Biochemist: The target is a viral HD domain-containing protein: MTLSKLYALVATAFADVNDKGGHPYFEHCLAVLKGLPECADEATKQAALAHDIIEDIENGRDLLISNGMSLDAIQLVENVSKRPGESKEDYKARVKLDIRSVYIKMSDLRTNSDIRRLKGIGPKDIIRTIEYQAFYQELKEYAINYHNGN

The starting design is a 93-residue minibinder: SLSPEEQLEELREIFDENEDLLEKMLEGEEEEDEEDDEEESEISSEEMVALLRQLIKNQLNFYKDDYPDEIVEKVMKEGLKKVDKFAKRYAKQ

Structure prediction before any mutation:
Amino acid sequence: MTLSKLYALVATAFADVNDKGGHPYFEHCLAVLKGLPECADEATKQAALAHDIIEDIENGRDLLISNGMSLDAIQLVENVSKRPGESKEDYKARVKLDIRSVYIKMSDLRTNSDIRRLKGIGPKDIIRTIEYQAFYQELKEYAINYHNGN
Amino acid sequence: SLSPEEQLEELREIFDENEDLLEKMLEGEEEEDEEDDEEESEISSEEMVALLRQLIKNQLNFYKDDYPDEIVEKVMKEGLKKVDKFAKRYAKQ
Repeated sequence: MTLSKLYALVATAFADVNDKGGHPYFEHCLAVLKGLPECADEATKQAALAHDIIEDIENGRDLLISNGMSLDAIQLVENVSKRPGESKEDYKARVKLDIRSVYIKMSDLRTNSDIRRLKGIGPKDIIRTIEYQAFYQELKEYAINYHNGN
Repeated sequence: SLSPEEQLEELREIFDENEDLLEKMLEGEEEEDEEDDEEESEISSEEMVALLRQLIKNQLNFYKDDYPDEIVEKVMKEGLKKVDKFAKRYAKQ
């Protein structure tokens, strides 16, 4: 799997999907990739671009495997993919299993929290955005402690 | 890379979008979207203002590593003043 081939795969998978602002959902996927630290490895970059495939695409895990994504990158996608019935606490713990998953989720949360995309929203969207920001800060603190040897 | 003036204008876009949101809230048109079926809550005007102040502060904290401190501080002061003016107008309704 190359990143260029993955671009095509993800863009095709979300071809008919738009975000709440009416933009192609692929733009969100690309923004999450671009929000990674510059030193991110190839598996992290691929998992960031594909981070919603397992959660949002029918048989998404099989789609990634059959197209040759490494098991390492697939595990990162699984770490950030919410599971049916999973508590918020368990999901947060799973994101923290790998520091690379933490950076992918931080980029996802920051992208979803961008106020420039909040035009015409109500109180529920504001509350959800604040929850995303709180989770981002929790992960940022975790990453700082991780690098300091905690 | 952006000039200081371009950085300031880019970050100010946040407040322009917040003003549109505040004006819609003053008009009072809220339709619940059933697709976002979460626990419904009625939010007082004071709670909404507190949420908007928190949102602005948190959003600018995301950008403080991307912009000079003086740019972030200026935009934050401007945004919080706008929310405070909104709070006074909303409380008079």

What is the site like?

Structural biologist: It is mostly helical. The target offers a hydrophobic patch of Ile115, Ile121, Ile126, Ile127 and Ile130, alongside polar Ser113, Gln133, Tyr136 and Gln137 and basic Arg110, Arg116 and Lys140. Every structure and binding outcome here is computed, not measured.

Biochemist: Does F62V, in the binder's third helix, help or hurt?

Structural biologist: Phe62 has no assignable partners, because the starting design can't be placed reliably on the target. The change does neither, by prediction, and the placement stays uncertain.

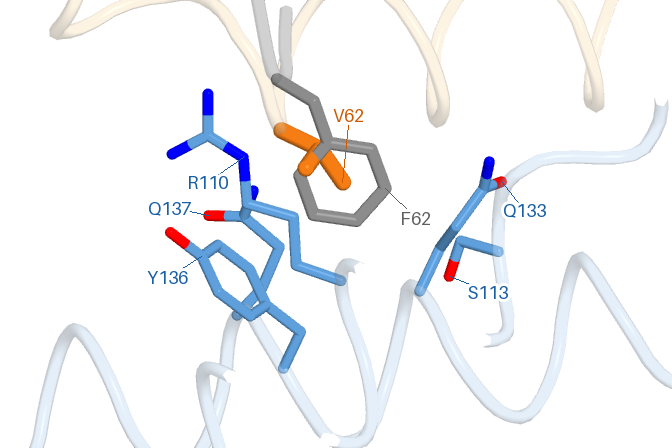
F62V, with the old side chain gray, the new one orange, and target Arg110, Ser113, Gln133, Tyr136 and Gln137 blue. These views use one predicted model apiece and draw its polar contacts as dashes; the text follows the consensus of the predictions, so the two can differ.

Biochemist: Before I order F62D, does it hurt binding?

Structural biologist: Starting from the same unplaced Phe62, it is predicted to be essentially neutral. There is still no dependable interface to interpret.

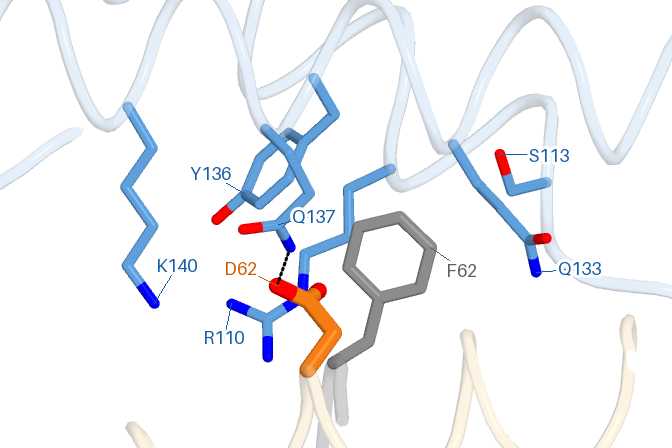
F62D beside target Arg110, Ser113, Gln133, Tyr136, Gln137 and Lys140.

Biochemist: What is the impact of M25L, in the first helix?

Structural biologist: Met25's partners are likewise unknown. Predicted binding is unaffected and the docking remains unresolved, so we keep the starting sequence.

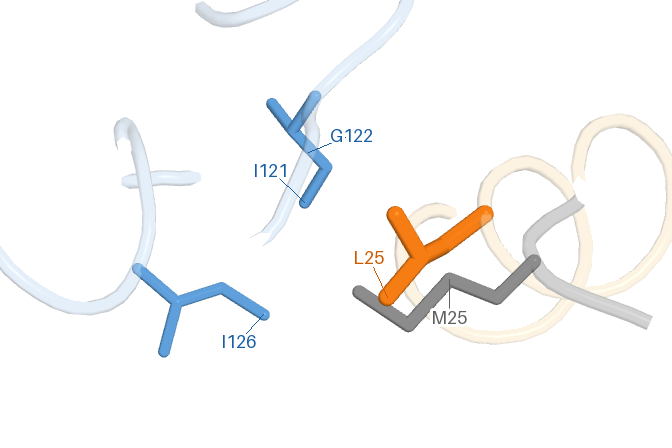
M25L in an overlay, with target Ile121, Gly122 and Ile126.

Biochemist: Does N18H, in that same helix, help or hurt?

Structural biologist: Asn18 has no reliable contacts to go on. The change helps, according to the prediction. The binder now takes a defined position, with His18 against target Ile115 and Arg116, probably because a ring offers more packing surface than a small amide. This becomes the working design.

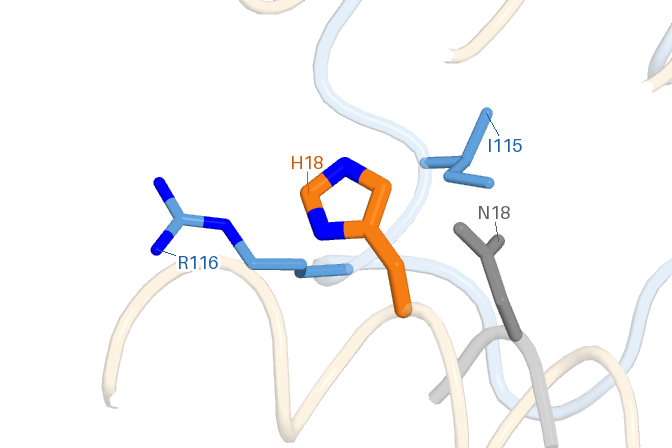
N18H beside target Ile115 and Arg116.

Biochemist: Before L21V goes on the order sheet, does it hurt?

Structural biologist: Leu21, a turn along, rests on target Ile115, Arg116 and Ile121. No, it actually helps predicted binding greatly. Val21 keeps both isoleucines but leaves the arginine. Binder Leu22 now reaches target Ile115, and binder Leu55 meets target Ile126 while its backbone hydrogen-bonds to target Gln133. A salt bridge from binder Asp33 to target Lys20 disappears. The shorter side chain may let both helices settle onto the hydrophobic patch. L21V joins the working design.

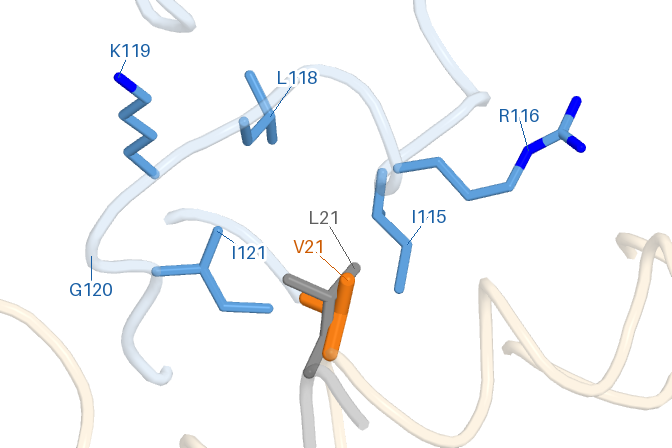
L21V with nearby target residues, including Ile115, Arg116 and Ile121.

Biochemist: How does M25W affect binding strength?

Structural biologist: Met25 lies across target Ile121, Gly122 and Ile126. Computed strength decreases. Tryptophan keeps those partners and adds target Pro123, but binder Leu52 loses target Ile126. The bulky ring may prop the third helix away, so methionine stays.

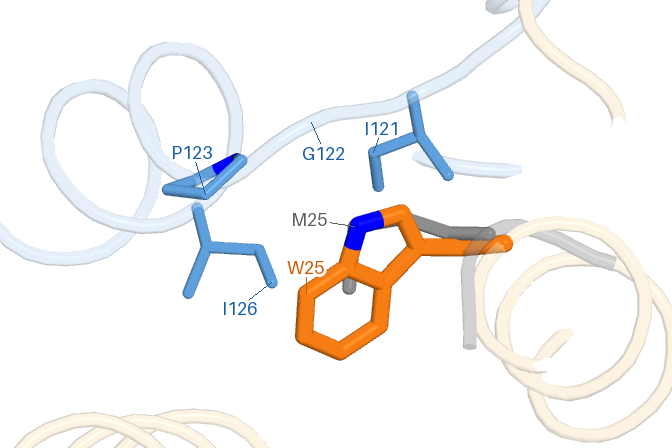
M25W beside target Ile121, Gly122, Pro123 and Ile126.

Biochemist: Does L22M help or hurt?

Structural biologist: Leu22, in the first helix, touches target Ile115. The change hurts in the model. Methionine touches the same residue, so the contacts don't explain it; its more flexible chain may cost more to hold in place.

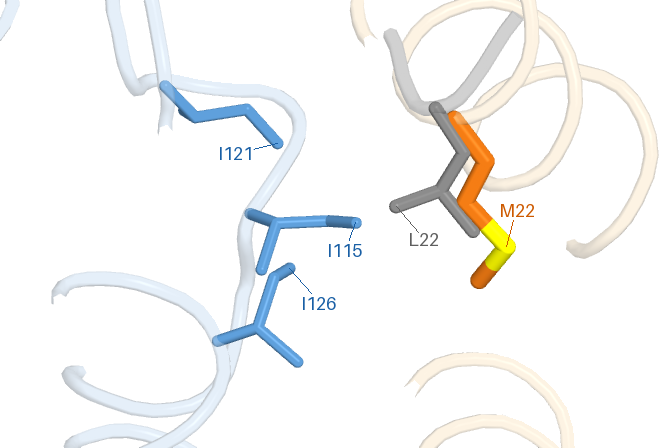
L22M beside target Ile115, Ile121 and Ile126.

Biochemist: If I order Q54S, will binding suffer?

Structural biologist: Gln54, in the third helix, leans on target Ile130. Yes, binding is expected to suffer. Serine seems too short to keep a lasting contact. Binder Leu55 and Gln59 also lose their hydrogen bonds to target Gln133, with Gln59 bonding instead to the backbone of target Ser113.

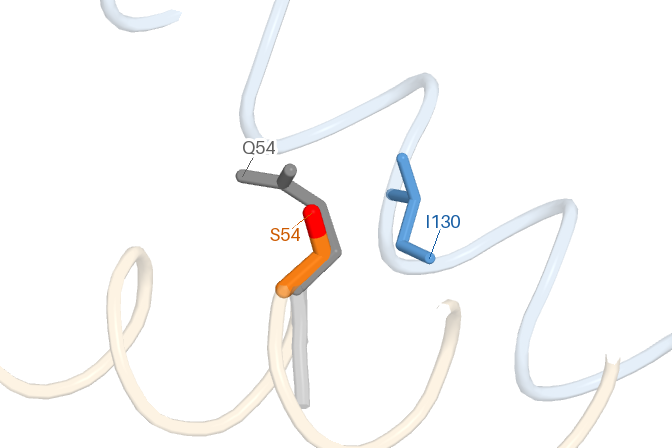
Q54S beside target Ile130.

Biochemist: What does L22N do to binding strength?

Structural biologist: This again replaces the leucine against target Ile115. Predicted strength falls sharply, and the binder no longer docks convincingly. A polar amide is probably a poor partner for that hydrophobic surface. The working design remains N18H/L21V.

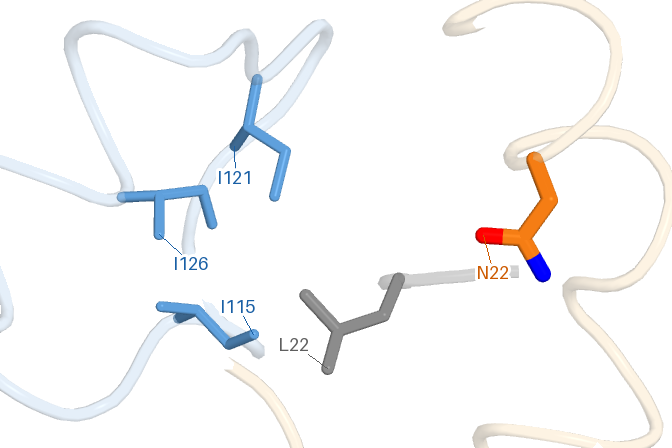
L22N in an overlay, with target Ile115, Ile121 and Ile126.

Biochemist: Does D37N, in the second helix, help or hurt?

Structural biologist: Asp37 has no consistent contact with the target. Neither, by prediction. Asparagine finds no partner either, which is presumably why removing the charge matters little.

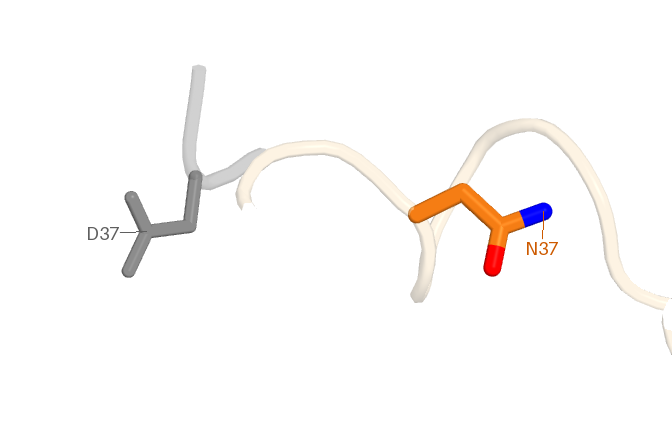
D37N in an overlay, with no target residue near enough to draw.

Biochemist: Would F62D hurt if I ordered it on the current working design?

Structural biologist: Phe62 now sits against target Arg110, Ser113, Gln133 and Tyr136. No, it is essentially neutral in the model. Aspartate retains only Tyr136 of those, but hydrogen-bonds to target Gln137, which may offset the lost packing. It isn't carried forward.

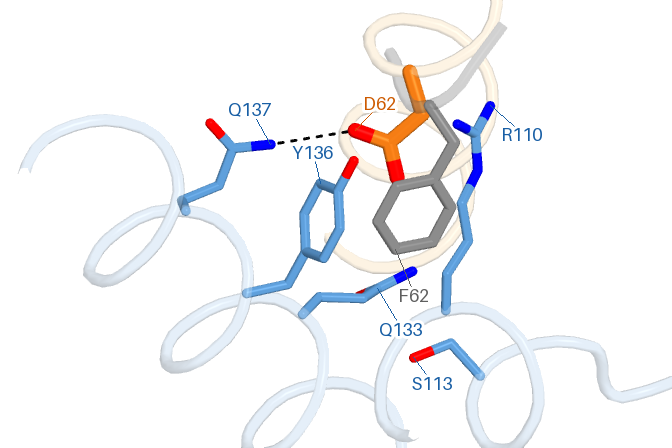
F62D beside target Arg110, Ser113, Gln133, Tyr136 and Gln137.

Biochemist: Tell me the impact of Q59K.

Structural biologist: Gln59, in the third helix, hydrogen-bonds to target Gln133. Computed binding strength drops a great deal. Lysine only grazes target Ser113, Asp114 and Gln133, and binder Leu55 loses its backbone bond to Gln133 too. A neutral amide that both donates and accepts hydrogen bonds likely fits here better than a long, charged donor.

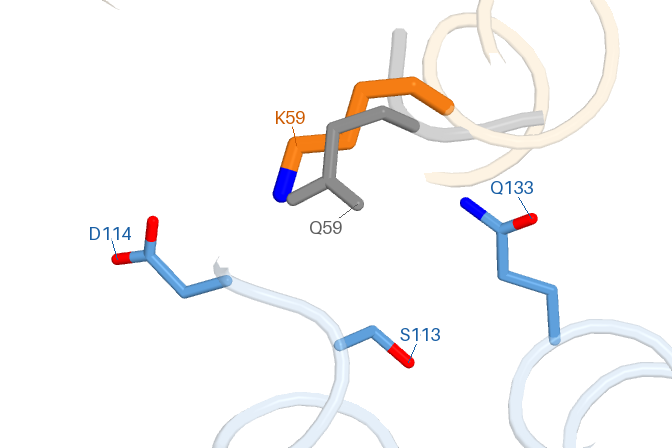
Q59K beside target Ser113, Asp114 and Gln133.

Biochemist: Does I14K help or hurt?

Structural biologist: Ile14, in the first helix, just brushes target Arg116. Neither, as modelled. Lysine brings a like charge near that arginine, while binder Leu22 loses target Ile115 and binder Met25 loses target Gly122. The contacts don't explain why that is tolerated. We keep isoleucine.

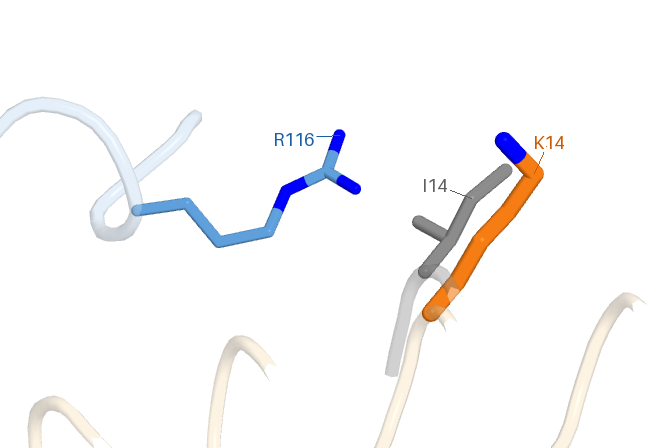
I14K beside target Arg116.

Biochemist: Before I put F62L on the order sheet, does it hurt?

Structural biologist: Phe62 still contacts target Arg110, Ser113, Gln133 and Tyr136. No, it is predicted to help. Leu62 keeps Tyr136 and hydrogen-bonds through its backbone to Arg110, while binder Gln59 gains packing against target Ser113. Leucine may preserve hydrophobic contact while letting the helix seat better than the ring does. F62L joins the working design.

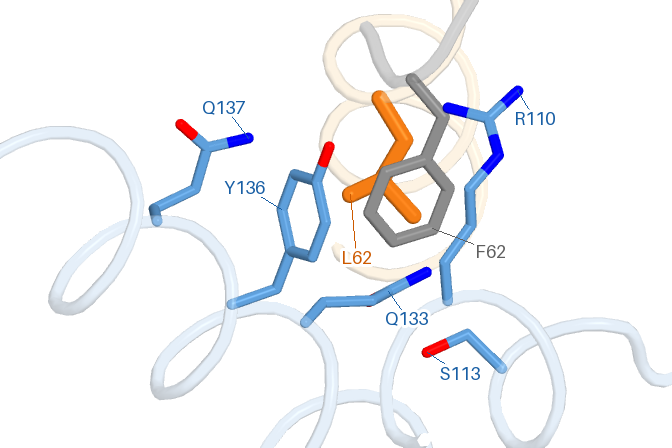
F62L beside target Arg110, Ser113, Gln133, Tyr136 and Gln137.

Biochemist: What is the effect of D37E?

Structural biologist: Asp37 still has no stable partner on the target. Predicted strength is unaffected. Glutamate's extra reach finds none either, so aspartate stays.

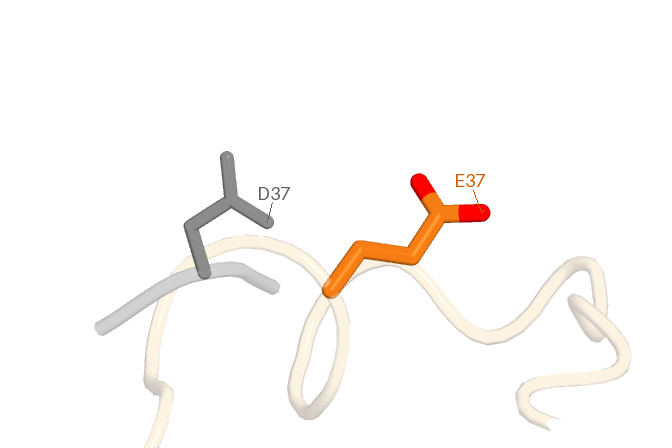
D37E in an overlay, with no target residue near enough to draw.

Biochemist: Does Q54F help or hurt?

Structural biologist: Gln54 rests against target Ile130. The change hurts badly in the prediction. Phenylalanine keeps that contact, but the binder shifts. Its Met48 gains target Ile126 and its Leu62 gains packing with target Arg110 and Gln133, yet its His18 loses target Ile115, and its Glu17 loses both packing and a salt bridge with target Arg116. The ring may tilt the binder at the first helix's expense.

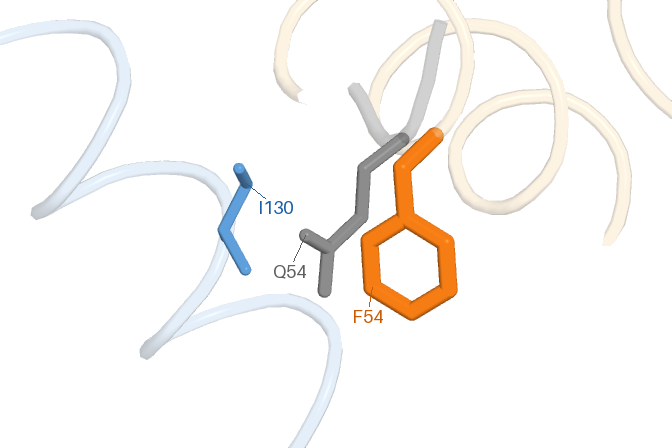
Q54F beside target Ile130.

Biochemist: Would ordering Q59D cost me binding?

Structural biologist: Gln59 now touches target Ser113 as well as bonding to target Gln133. Yes, modelled binding suffers severely. Aspartate hardly reaches either. Since lysine also does poorly, the position probably depends on glutamine's length and hydrogen bonding, which neither charged residue reproduces.

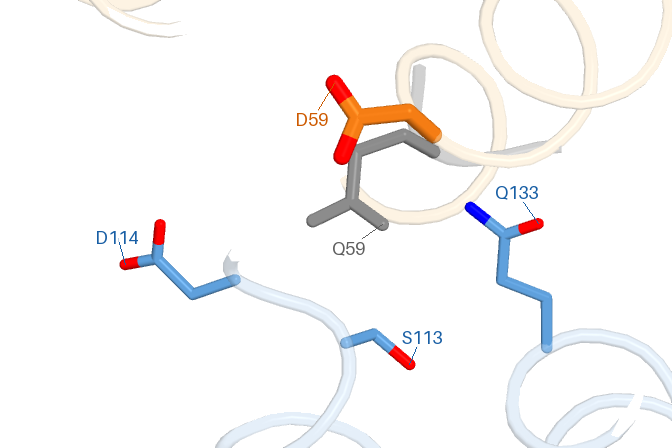
Q59D beside target Ser113, Asp114 and Gln133.

Biochemist: What impact does N61H have?

Structural biologist: Asn61, in the third helix, only skims target Gln137. Expected binding strength decreases steeply. Histidine makes marginal contact with target Gln137 and Lys140, while binder Leu52 and Gln59 lose their packing on target Ile126 and Ser113, respectively. Binder Asp65 also loses its hydrogen bond to target Tyr136. The larger side chain may disturb how the whole helix sits, so asparagine stays.

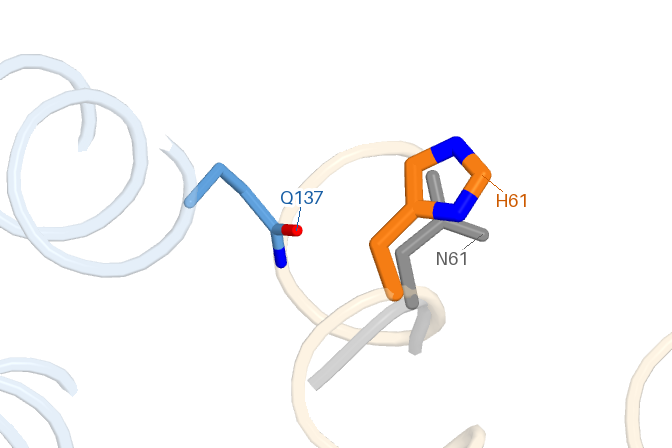
N61H beside target Gln137.

Biochemist: Which design comes out best overall?

Structural biologist: N18H/L21V/F62L, which has a confidently modelled interface and is predicted to bind far better than the start: SLSPEEQLEELREIFDEHEDVLEKMLEGEEEEDEEDDEEESEISSEEMVALLRQLIKNQLNLYKDDYPDEIVEKVMKEGLKKVDKFAKRYAKQ

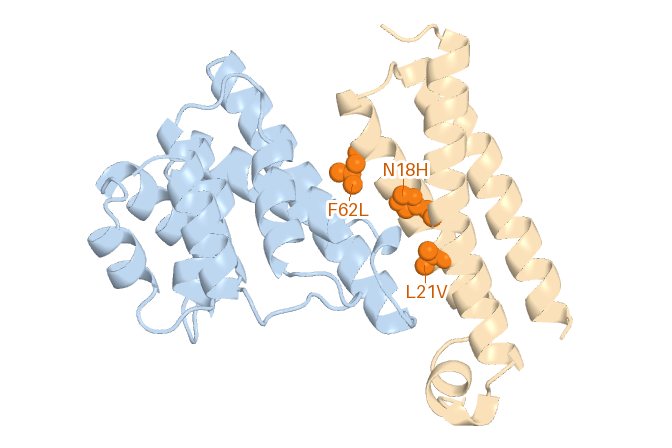
The whole final complex, with the target pale blue, the binder pale orange and the N18H/L21V/F62L side chains as orange spheres.

Biochemist: So what does this target want from a binder?

Structural biologist: The predictions favor two helices covering its isoleucine patch, mostly with modest hydrophobic side chains. From the binder's first helix, His18, Val21, Leu22 and Met25 cover target Ile115, Ile121 and Ile126. From the third, Leu51, Leu52, Gln54 and Leu55 cover target Ile126, Ile127 and Ile130, while binder Met48 and the loop residue Ile43 meet target Pro123.

Around that core, they favor binder Gln59 bonding to target Gln133, and binder Leu62 against target Tyr136. Binder Glu17, Asp65 and Asp66 pair with target Arg116, Lys140 and Arg110, respectively, though no variant tests those acids directly.

On the binder, they argue against larger rings at 25, 54 and 61, shortening Gln54 to serine, replacing Leu22 with methionine or especially asparagine, and putting either charge at 59. The changes at 14 and 37 make little predicted difference.